Scientist: The target is a COG2929 protein from an Anaerolineales bacterium: MNEIYHYQGINFEWDAEKDYHNQKKHGVQFRSACDLFFDPFLMTDEDWFVEGERRHHVIGITKNWQIMFVAFVWRGETIRLISARIATNIERKRYERG

The starting antibody Fv, numbered sequentially along each chain, is: VH: QVQLQESGPGLVAPSQSLSITCTVSGFSLTVFGVNWVRQPPGKGLEWLGMIWESGSTYYNSALKSRLSISKDNSKSQVFLKMNSLHTDDTARYYCARLDESELDYWGQGTTVTVSS VL: DIVLTQSPASLSASVGETVTITCRASGNIGTNLAWYQQKQGKSPQLLVYYTENLADGVPSRFSGSGSGTQYSLKINSLQPDDFGSYYCQHKDARRITFGGGTKLEIK

Backbone model:
């Protein structure tokens, strides 16, 4: 089931089963990860192509000072979240250097 | 409870085709992908291919011409087909759930022996 | 294509010792490396994902780390139940790659 969430002028969406799994695995609700996209220092990681759709990977900081790794795709002007987690030590160091 | 179970033919003659069914429970194939991995006796793990939750497939390049992976989301089944079998294809065949970048749940595997 | 080279290919150690298994990638793979344990006669089981995150139920005496192209799995206070084979794994969008494996024998 798709969930839709409007936050600070941007539409977000995700699969509800995936969000539940993400919360159990990573301790992160997708809703909580959305403010990462307003980090002016948002950093890209390697993108993947799946069925000709670019799956973006980004590292950024939330307003609660959590550095996170997020996978998403564009659906028109909507951001569809695929996964969200707290950054690993390696990823945090990359973000802090950059 | 996440489970995967492989069902295959056991013994297959050379030059024939192999078909293995992976039946899954405890998760949706529209949310998670599945990978096929084999292990010849006494050897390491060899990735065969994957099917993403979207239905997209990717294959081990060395085997791509002989492999086909498909699924039926409503039956919770993933299918592996391999054509033109050789005795070197003798192995234990696993299906495993893809979660992001890792294989978090594996089936018990099914042994396939390719022999005359 | 990324190649993962594990070392050592095999090792023996006593209960209570600390061992380290390494996995070297032929190019930059970032954090995208997992470790699996395969006990004799059993299916592989996930131990570590994203270089350093322990899978559910994995004891804290296991730890993963990595820098550049070199990654390690460390087992503190080795237990009899830890014997078996260990594999590292990387994934990109199109493929999964496994290391050649490390066989751990407990004296």
């Amino acid at each position: 089931m798709n969930e839709i969430y409007h936050y600070q002028g941007i539409n977000f969406e995700w699969d509800a089963e995936k969000d539940y799994h993400n919360q159990k695995k990573h301790g992160v609700q997708f809703r909580s990860a959305c403010d990462l996209f307003f980090d002016p220092f948002l950093m890209t990681d390697e993108d993947w192509f799946v069925e000709g759709e670019r799956r973006h990977h980004v590292i950024g900081i939330t307003k609660n000072w959590q550095i996170m790794f997020v996978a998403f795709v564009w659906r028109g002007e909507t951001i569809r979240l695929i996964s969200a987690r707290i950054a690993t030590n390696i990823e945090r160091k990359r973000y802090e250097r950059g | 409870q996440v489970q995967l179970q492989e069902s295959g033919p056991g013994l297959v003659a050379p030059s024939q085709s192999l078909s293995i069914t992976c039946t899954v429970s405890g998760f949706s194939l529209t949310v998670f992908g599945v990978n096929w991995v084999r292990q010849p006796p006494g050897k390491g793990l060899e990735w065969l291919g994957m099917i993403w939750e979207s239905g997209s497939t990717y294959y081990n390049s060395a085997l791509k011409s002989r492999l086909s992976i498909s699924k039926d989301n409503s039956k919770s089944q993933v299918f592996l087909k391999m054509n033109s079998l050789h005795t070197d294809d003798t192995a234990r065949y696993y299906c495993a759930r893809l979660d992001e970048s890792e294989l978090d749940y594996w089936g018990q595997g099914t042994t396939v022996t390719v022999s005359s | 294509d990324i190649v993962l080279t594990q070392s050592p290919a095999s090792l023996s150690a006593s209960v209570g010792e600390t061992v380290t298994i390494t996995c070297r990638a032929s190019g930059n793979i970032g954090t995208n490396l997992a470790w699996y344990q395969q006990k004799q006669g059993k299916s592989p089981q996930l131990l570590v994902y994203y270089t350093e995150n322990l899978a559910d139920g994995v004891p804290s005496r296991f730890s993963g780390s990595g820098s550049g192209t070199q990654y390690s799995l460390k087992i503190n206070s080795l237990q009899p139940d830890d014997f078996g084979s260990y594999y590292c794994q990387h994934k990109d969008a199109r493929r999964i790659t496994f290391g050649g494996g490390t066989k751990l024998e407990i004296k």

Where does it sit?

Colleague: VH CDR-H1 and CDR-H3 face a target helix carrying Glu17, Lys18, His21, Lys25 and His26. CDR-H2 meets target Val50, Glu51 and Arg55, while VL lies against Trp48, Arg85 and Thr88 through Glu91. All structures and binding changes here are computed, with outcomes reflecting how a model rates each variant's interface.

Scientist: Take VH S56F/S101N with VL D92S/A93G. Ser56 rests against target Glu51, Ala93 against Trp48, and the other two graze Trp48.

Colleague: Predicted binding is weaker. Phe56 spreads across target Glu51, Gly52 and Glu53, but Gly93 hardly reaches Trp48, and VL loses contacts with Thr88, Ile90 and Glu91. Those losses may outweigh the gain, though no single change can be blamed.

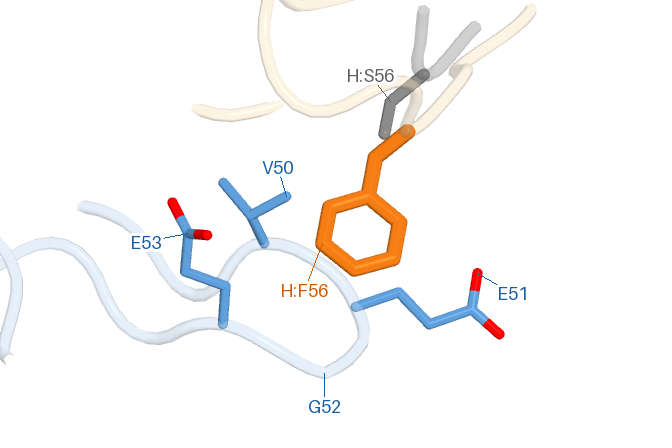
VH S56F by target Val50 through Glu53, with the old side chain gray, the new orange and target residues blue. Each close-up shows one of several predicted models, with close polar atoms joined by dashes; the text follows the consensus of the predictions, so the two can differ.

Scientist: What about VH V31N/F32G/Y58F with VL Y49A? Val31 contacts target Glu17 and Lys18, Phe32 covers His21, Tyr58 skims Phe49 through Glu51, and Tyr49 leans on Lys25.

Colleague: Predicted affinity decreases. Asn31 hydrogen-bonds to target Glu17, but the other three positions hold no lasting contact. Stripping the rings from beside His21 and Lys25 plausibly costs more than that bond returns.

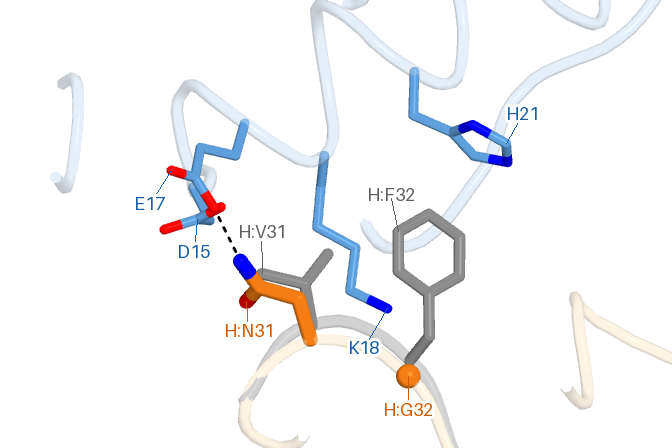
VH V31N/F32G near target Asp15, Glu17, Lys18 and His21.

Scientist: And VH D99L alone? Asp99 hydrogen-bonds to target His21 and forms a salt bridge with Lys25.

Colleague: The predicted effect is strongly negative, and the model cannot place the antibody reliably. Leucine is similar in size but can make neither bond, so the carboxylate probably anchors CDR-H3 to this helix.

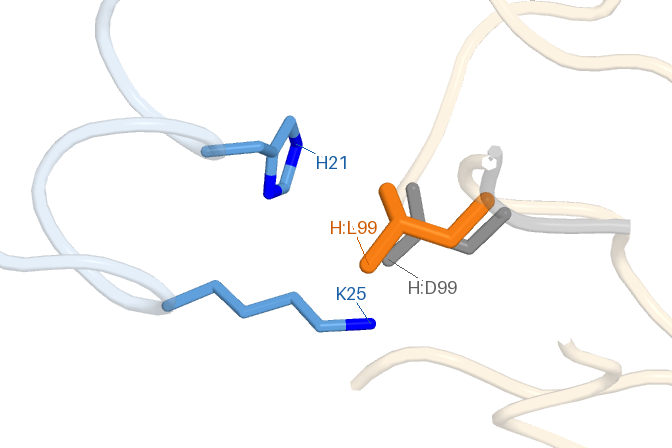
VH D99L with target His21 and Lys25.

Scientist: Consider VH S56A, at the serine resting against target Glu51.

Colleague: Predicted affinity increases, and this becomes the template. Ala56 keeps the contact, suggesting the hydroxyl is dispensable. Farther off, VL Thr31 moves its hydrogen bond from target Glu91 to Thr88 and leaves Ile90. These contacts don't clearly explain the gain.

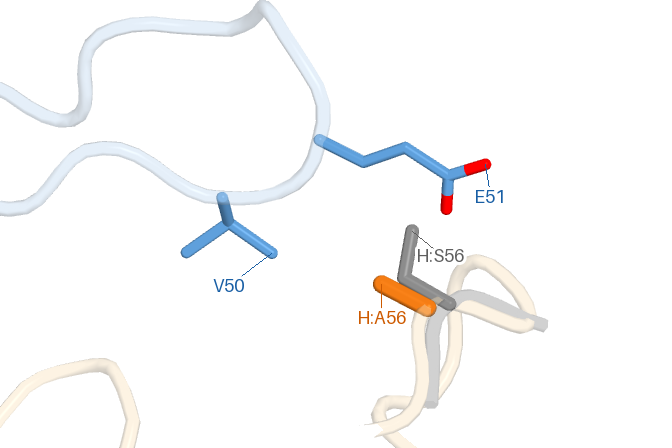
VH S56A beside target Val50 and Glu51.

Scientist: How does VH V31Y/F32S/S101L with VL Y50K fare? Val31 and Phe32 line the target helix, Ser101 brushes Trp48, and Tyr50 lies against Arg85.

Colleague: Predicted binding is much weaker. There are new contacts: Tyr31 hydrogen-bonds to target His21, Leu101 meets Trp48 and Phe69, and Lys50 pairs with Asp45 and Glu91. However, VH Asp99 loses His21 and VH Glu100 loses its salt bridge to Lys25. Disturbing that polar network is the likely cost.

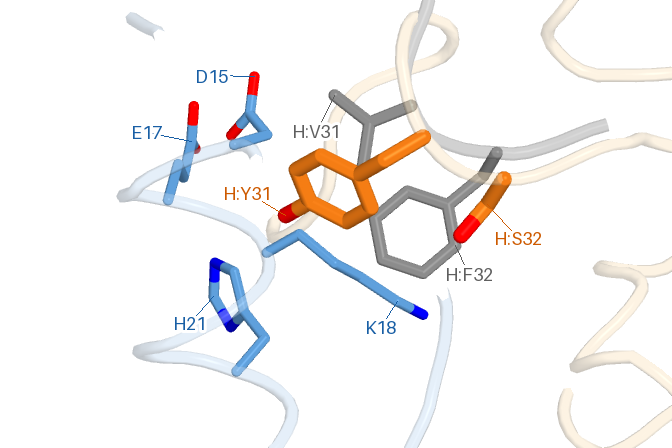
VH V31Y/F32S near target Asp15, Glu17, Lys18 and His21.

Scientist: Suppose VH S28H/E100T with VL G30M/E52N. Glu100 bonds to target Lys25 and His26, and Glu52 to the Asn89 backbone. Ser28 and Gly30 only skirt Glu17 and Ile90, respectively.

Colleague: Predicted affinity decreases sharply, leaving no trustworthy pose. Threonine lacks glutamate's charge and reach toward Lys25, which makes E100T a suspect, but the other changes could contribute.

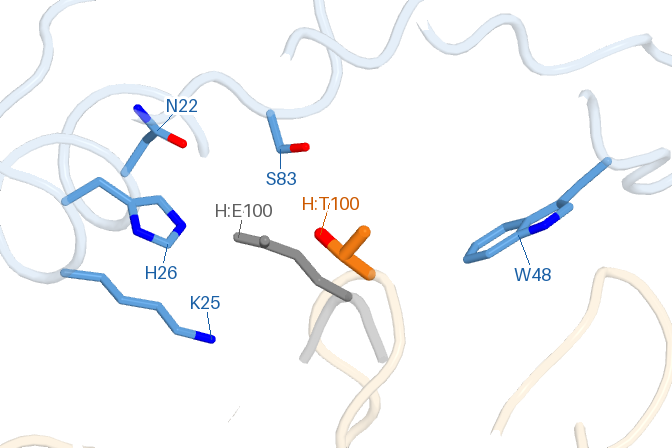
VH E100T among target Asn22, Lys25, His26, Trp48 and Ser83.

Scientist: What does VH V31L do? The valine sits against target Glu17 and Lys18.

Colleague: Its predicted effect is positive, so it joins the template. Leu31 keeps both neighbors and also reaches target Asp15. The extra length probably covers more surface, since even charged side chains have carbon stretches to rest against.

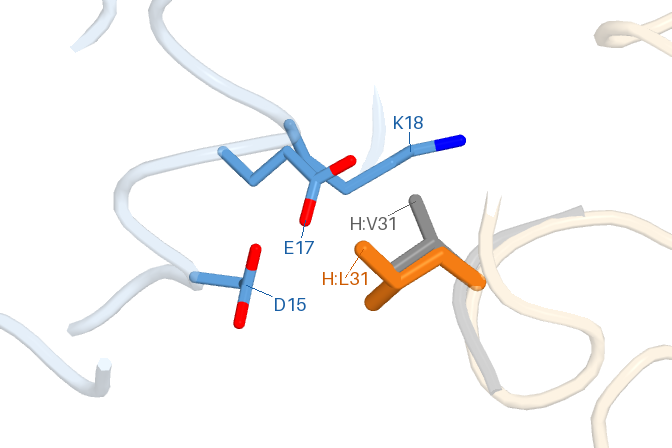
VH V31L beside target Asp15, Glu17 and Lys18.

Scientist: Now VH S54G with VL T31V/N53F/A93S. Ser54 grazes target Glu51, Thr31 contacts Glu91 and hydrogen-bonds to Thr88, Asn53 has no regular partner, and Ala93 meets Trp48.

Colleague: Predicted binding is stronger, and all four enter the template. Gly54 makes a backbone hydrogen bond with target Glu51, Val31 stays against Thr88 and Glu91 without the hydrogen bond, Phe53 settles on Thr88, and Ser93 keeps Trp48. Meanwhile VH Glu53 loses its salt bridge to Arg55 and ends up near the like-charged Glu51. The new backbone bond and aromatic contact may compensate, but the credit belongs to the set.

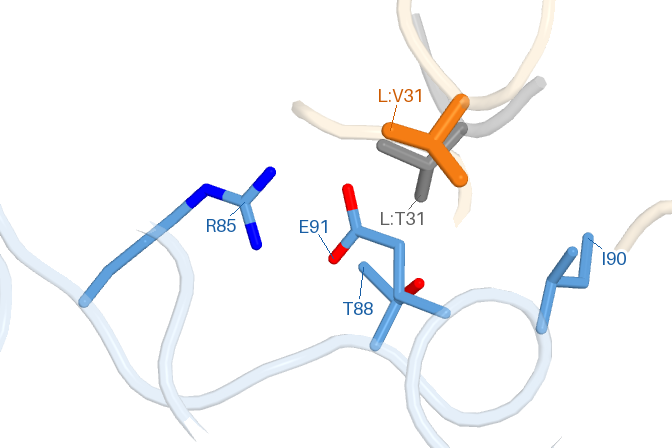
VL T31V near target Arg85, Thr88, Ile90 and Glu91.

Scientist: And VH Y58R, where the tyrosine skims target Phe49 and Glu51?

Colleague: Predicted affinity is about unchanged, so the template stays. Arg58 finds no stable partner despite the nearby glutamate, and a Trp48 contact passes from VL Lys91 to VL Asn32. Position 58 seems peripheral.

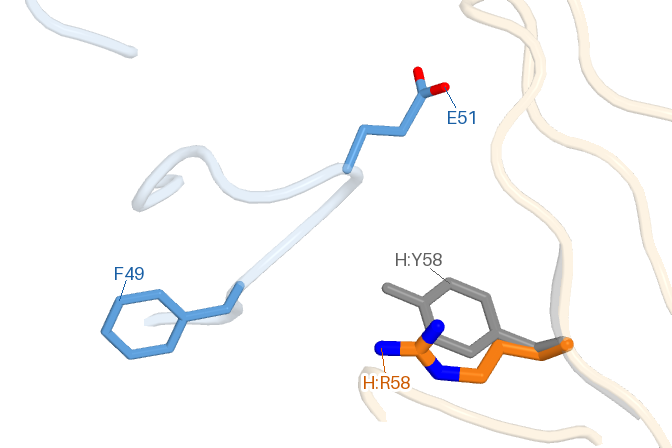
VH Y58R near target Phe49 and Glu51.

Scientist: Take VH R97N/E100S with VL V31F/D92M. Glu100 holds target Lys25 and His26, and Val31 contacts Thr88 and Glu91. Arg97 just reaches His21, as Asp92 does Trp48.

Colleague: Here the predicted effect is heavily negative, with no dependable model of the complex. Serine cannot replace the salt bridge to Lys25, which again points to Glu100 without isolating it.

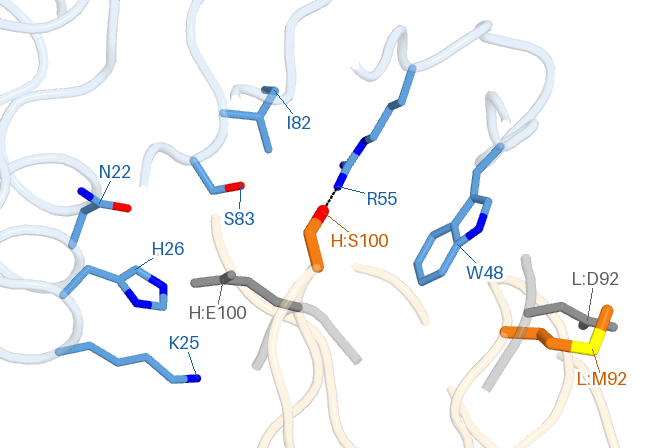
VH E100S and VL D92M, with target residues including Lys25, His26 and Trp48.

Scientist: What about VH L31R? The leucine spans target Asp15, Glu17 and Lys18.

Colleague: The predicted effect is neutral, and leucine stays. Arg31 forms a salt bridge with Asp15 while keeping the other contacts. Length may matter more than charge here, perhaps because pairing charges also means giving up their bound water.

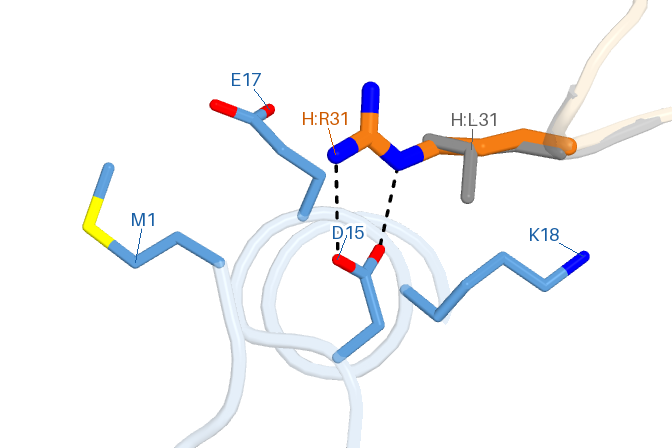
VH L31R with target Met1, Asp15, Glu17 and Lys18.

Scientist: Consider VH Y58G/E100I/E102P with VL V31I. Both glutamates pair with target Lys25, Tyr58 brushes Phe49 and Glu51, and Val31 meets Thr88 and Glu91.

Colleague: Predicted binding is far weaker, and the antibody's placement becomes uncertain. Lys25 is deprived of acidic partners, and proline may also distort CDR-H3. Either could matter, though the changes aren't separated.

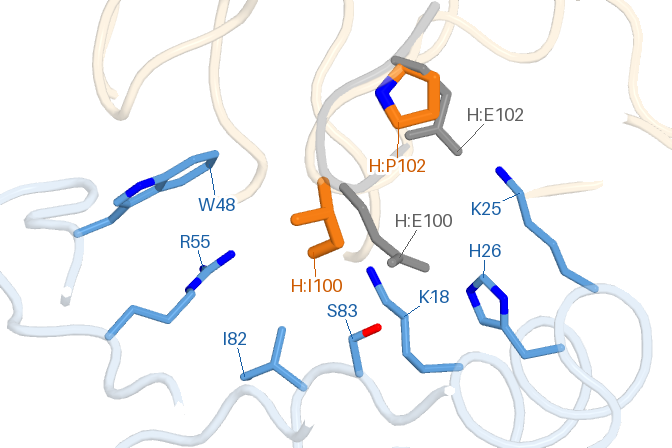
VH E100I/E102P, with target residues including Lys25, His26 and Ser83.

Scientist: And VL N32V? The asparagine makes only glancing contact with target Trp48.

Colleague: Predicted affinity holds roughly level, and the template stands. Val32 has no persistent contact, so added hydrophobicity apparently achieves little when it doesn't reach the ring.

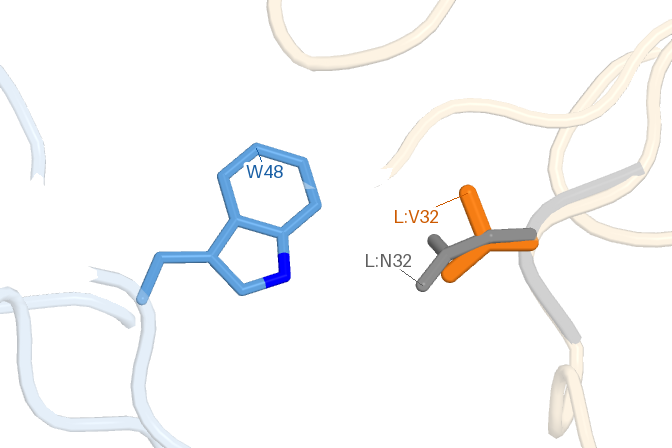
VL N32V near target Trp48.

Scientist: How about VH G54L, where glycine's backbone bonds to target Glu51?

Colleague: Predicted binding is much the same, so glycine remains. Leu54 preserves the bond and adds side-chain contact with Glu51. This suggests the backbone does the useful work and that glycine's flexibility isn't required.

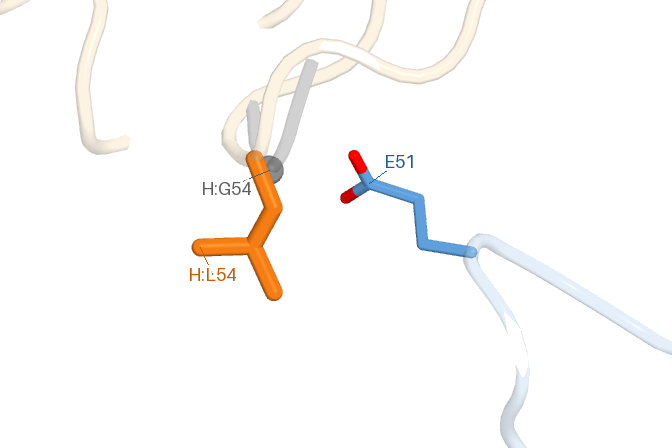
VH G54L beside target Glu51.

Scientist: Suppose VH Y58N/R97P/S101D with VL S93L. The VH residues lightly contact target Phe49 and Glu51, His21, and Trp48, respectively, while Ser93 sits against Trp48.

Colleague: Predicted affinity decreases greatly. Asp101 engages target Lys25 and hydrogen-bonds to His26, and Leu93 meets Trp48, but Asn58 and Pro97 have no lasting partners. VH Asp99 loses its hold on His21 and its packing against Lys25. The proline or the added acid may rearrange CDR-H3 at Asp99's expense.

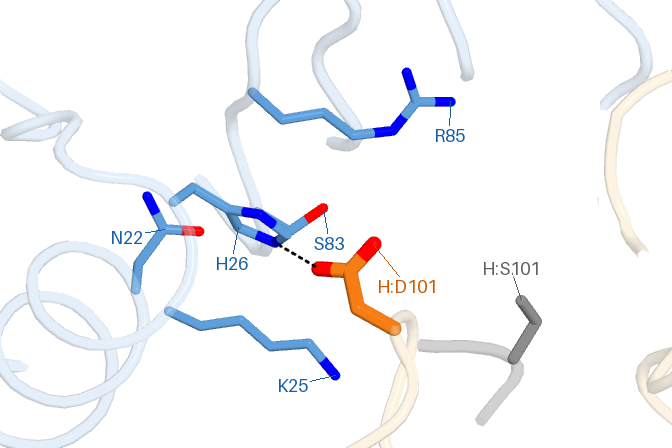
VH S101D near target Asn22, Lys25, His26, Ser83 and Arg85, with the old binder overlaid on the new pose.

Scientist: What does VL S93L do by itself, replacing that serine against target Trp48?

Colleague: The predicted effect is negative. Leu93 contacts target Val50 instead, and VL Lys91 also loses Trp48. VL Tyr49 gains a bond to the Lys25 backbone, but VH Leu31 loses its bond to Lys18 and VH Glu100 its packing against His26. The larger side chain probably nudges the antibody out of position.

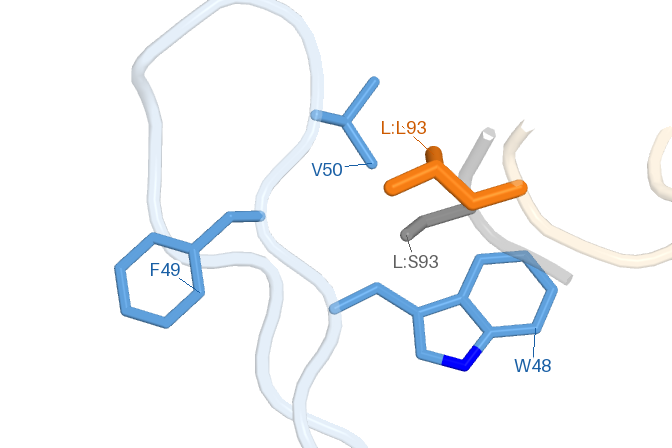
VL S93L near target Trp48, Phe49 and Val50.

Scientist: Which design comes out best overall?

Colleague: The template carrying VH V31L/S54G/S56A and VL T31V/N53F/A93S. Its interface is confidently modelled, and predicted binding is far stronger than at the start: VH: QVQLQESGPGLVAPSQSLSITCTVSGFSLTLFGVNWVRQPPGKGLEWLGMIWEGGATYYNSALKSRLSISKDNSKSQVFLKMNSLHTDDTARYYCARLDESELDYWGQGTTVTVSS VL: DIVLTQSPASLSASVGETVTITCRASGNIGVNLAWYQQKQGKSPQLLVYYTEFLADGVPSRFSGSGSGTQYSLKINSLQPDDFGSYYCQHKDSRRITFGGGTKLEIK

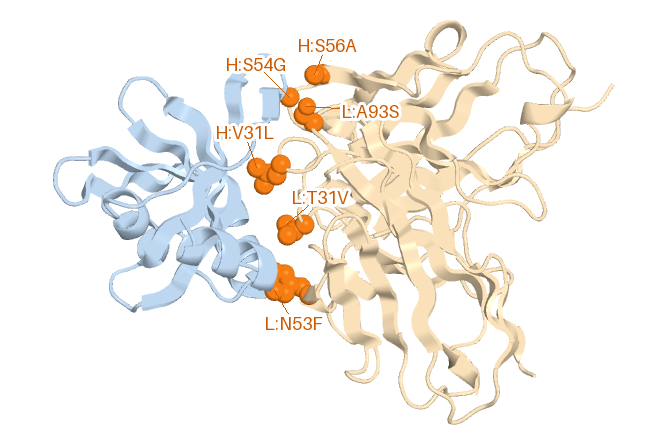
The final complex, with target pale blue, binder pale orange and side chains that differ from the start as orange spheres.

Scientist: So what does this target want from a binder?

Colleague: Above all, the predictions favor an acidic CDR-H3 facing target His21, Lys25 and His26. VH Asp99 has the most direct evidence, while Glu100 and Glu102 are implicated only through combined changes. VH Phe32 and VL Tyr49 flank them with rings.

They also favor a long side chain, leucine or arginine, at VH 31 to reach target Asp15, and CDR-H2 backbone bonds to Glu51, with alanine at VH 56 and Trp52 against Val50. On VL, the best design sets Val31, Tyr50, Glu52 and Phe53 against target Arg85, Thr88, Asn89 and Glu91, and keeps position 93 small beside Trp48.

VH 54, VH 58 and VL 32 tolerate the single changes tried without predicted gain. The predictions argue against removing CDR-H3's acids, enlarging VL 93 to leucine, or gaining new contacts at the cost of Asp99's grip on the helix.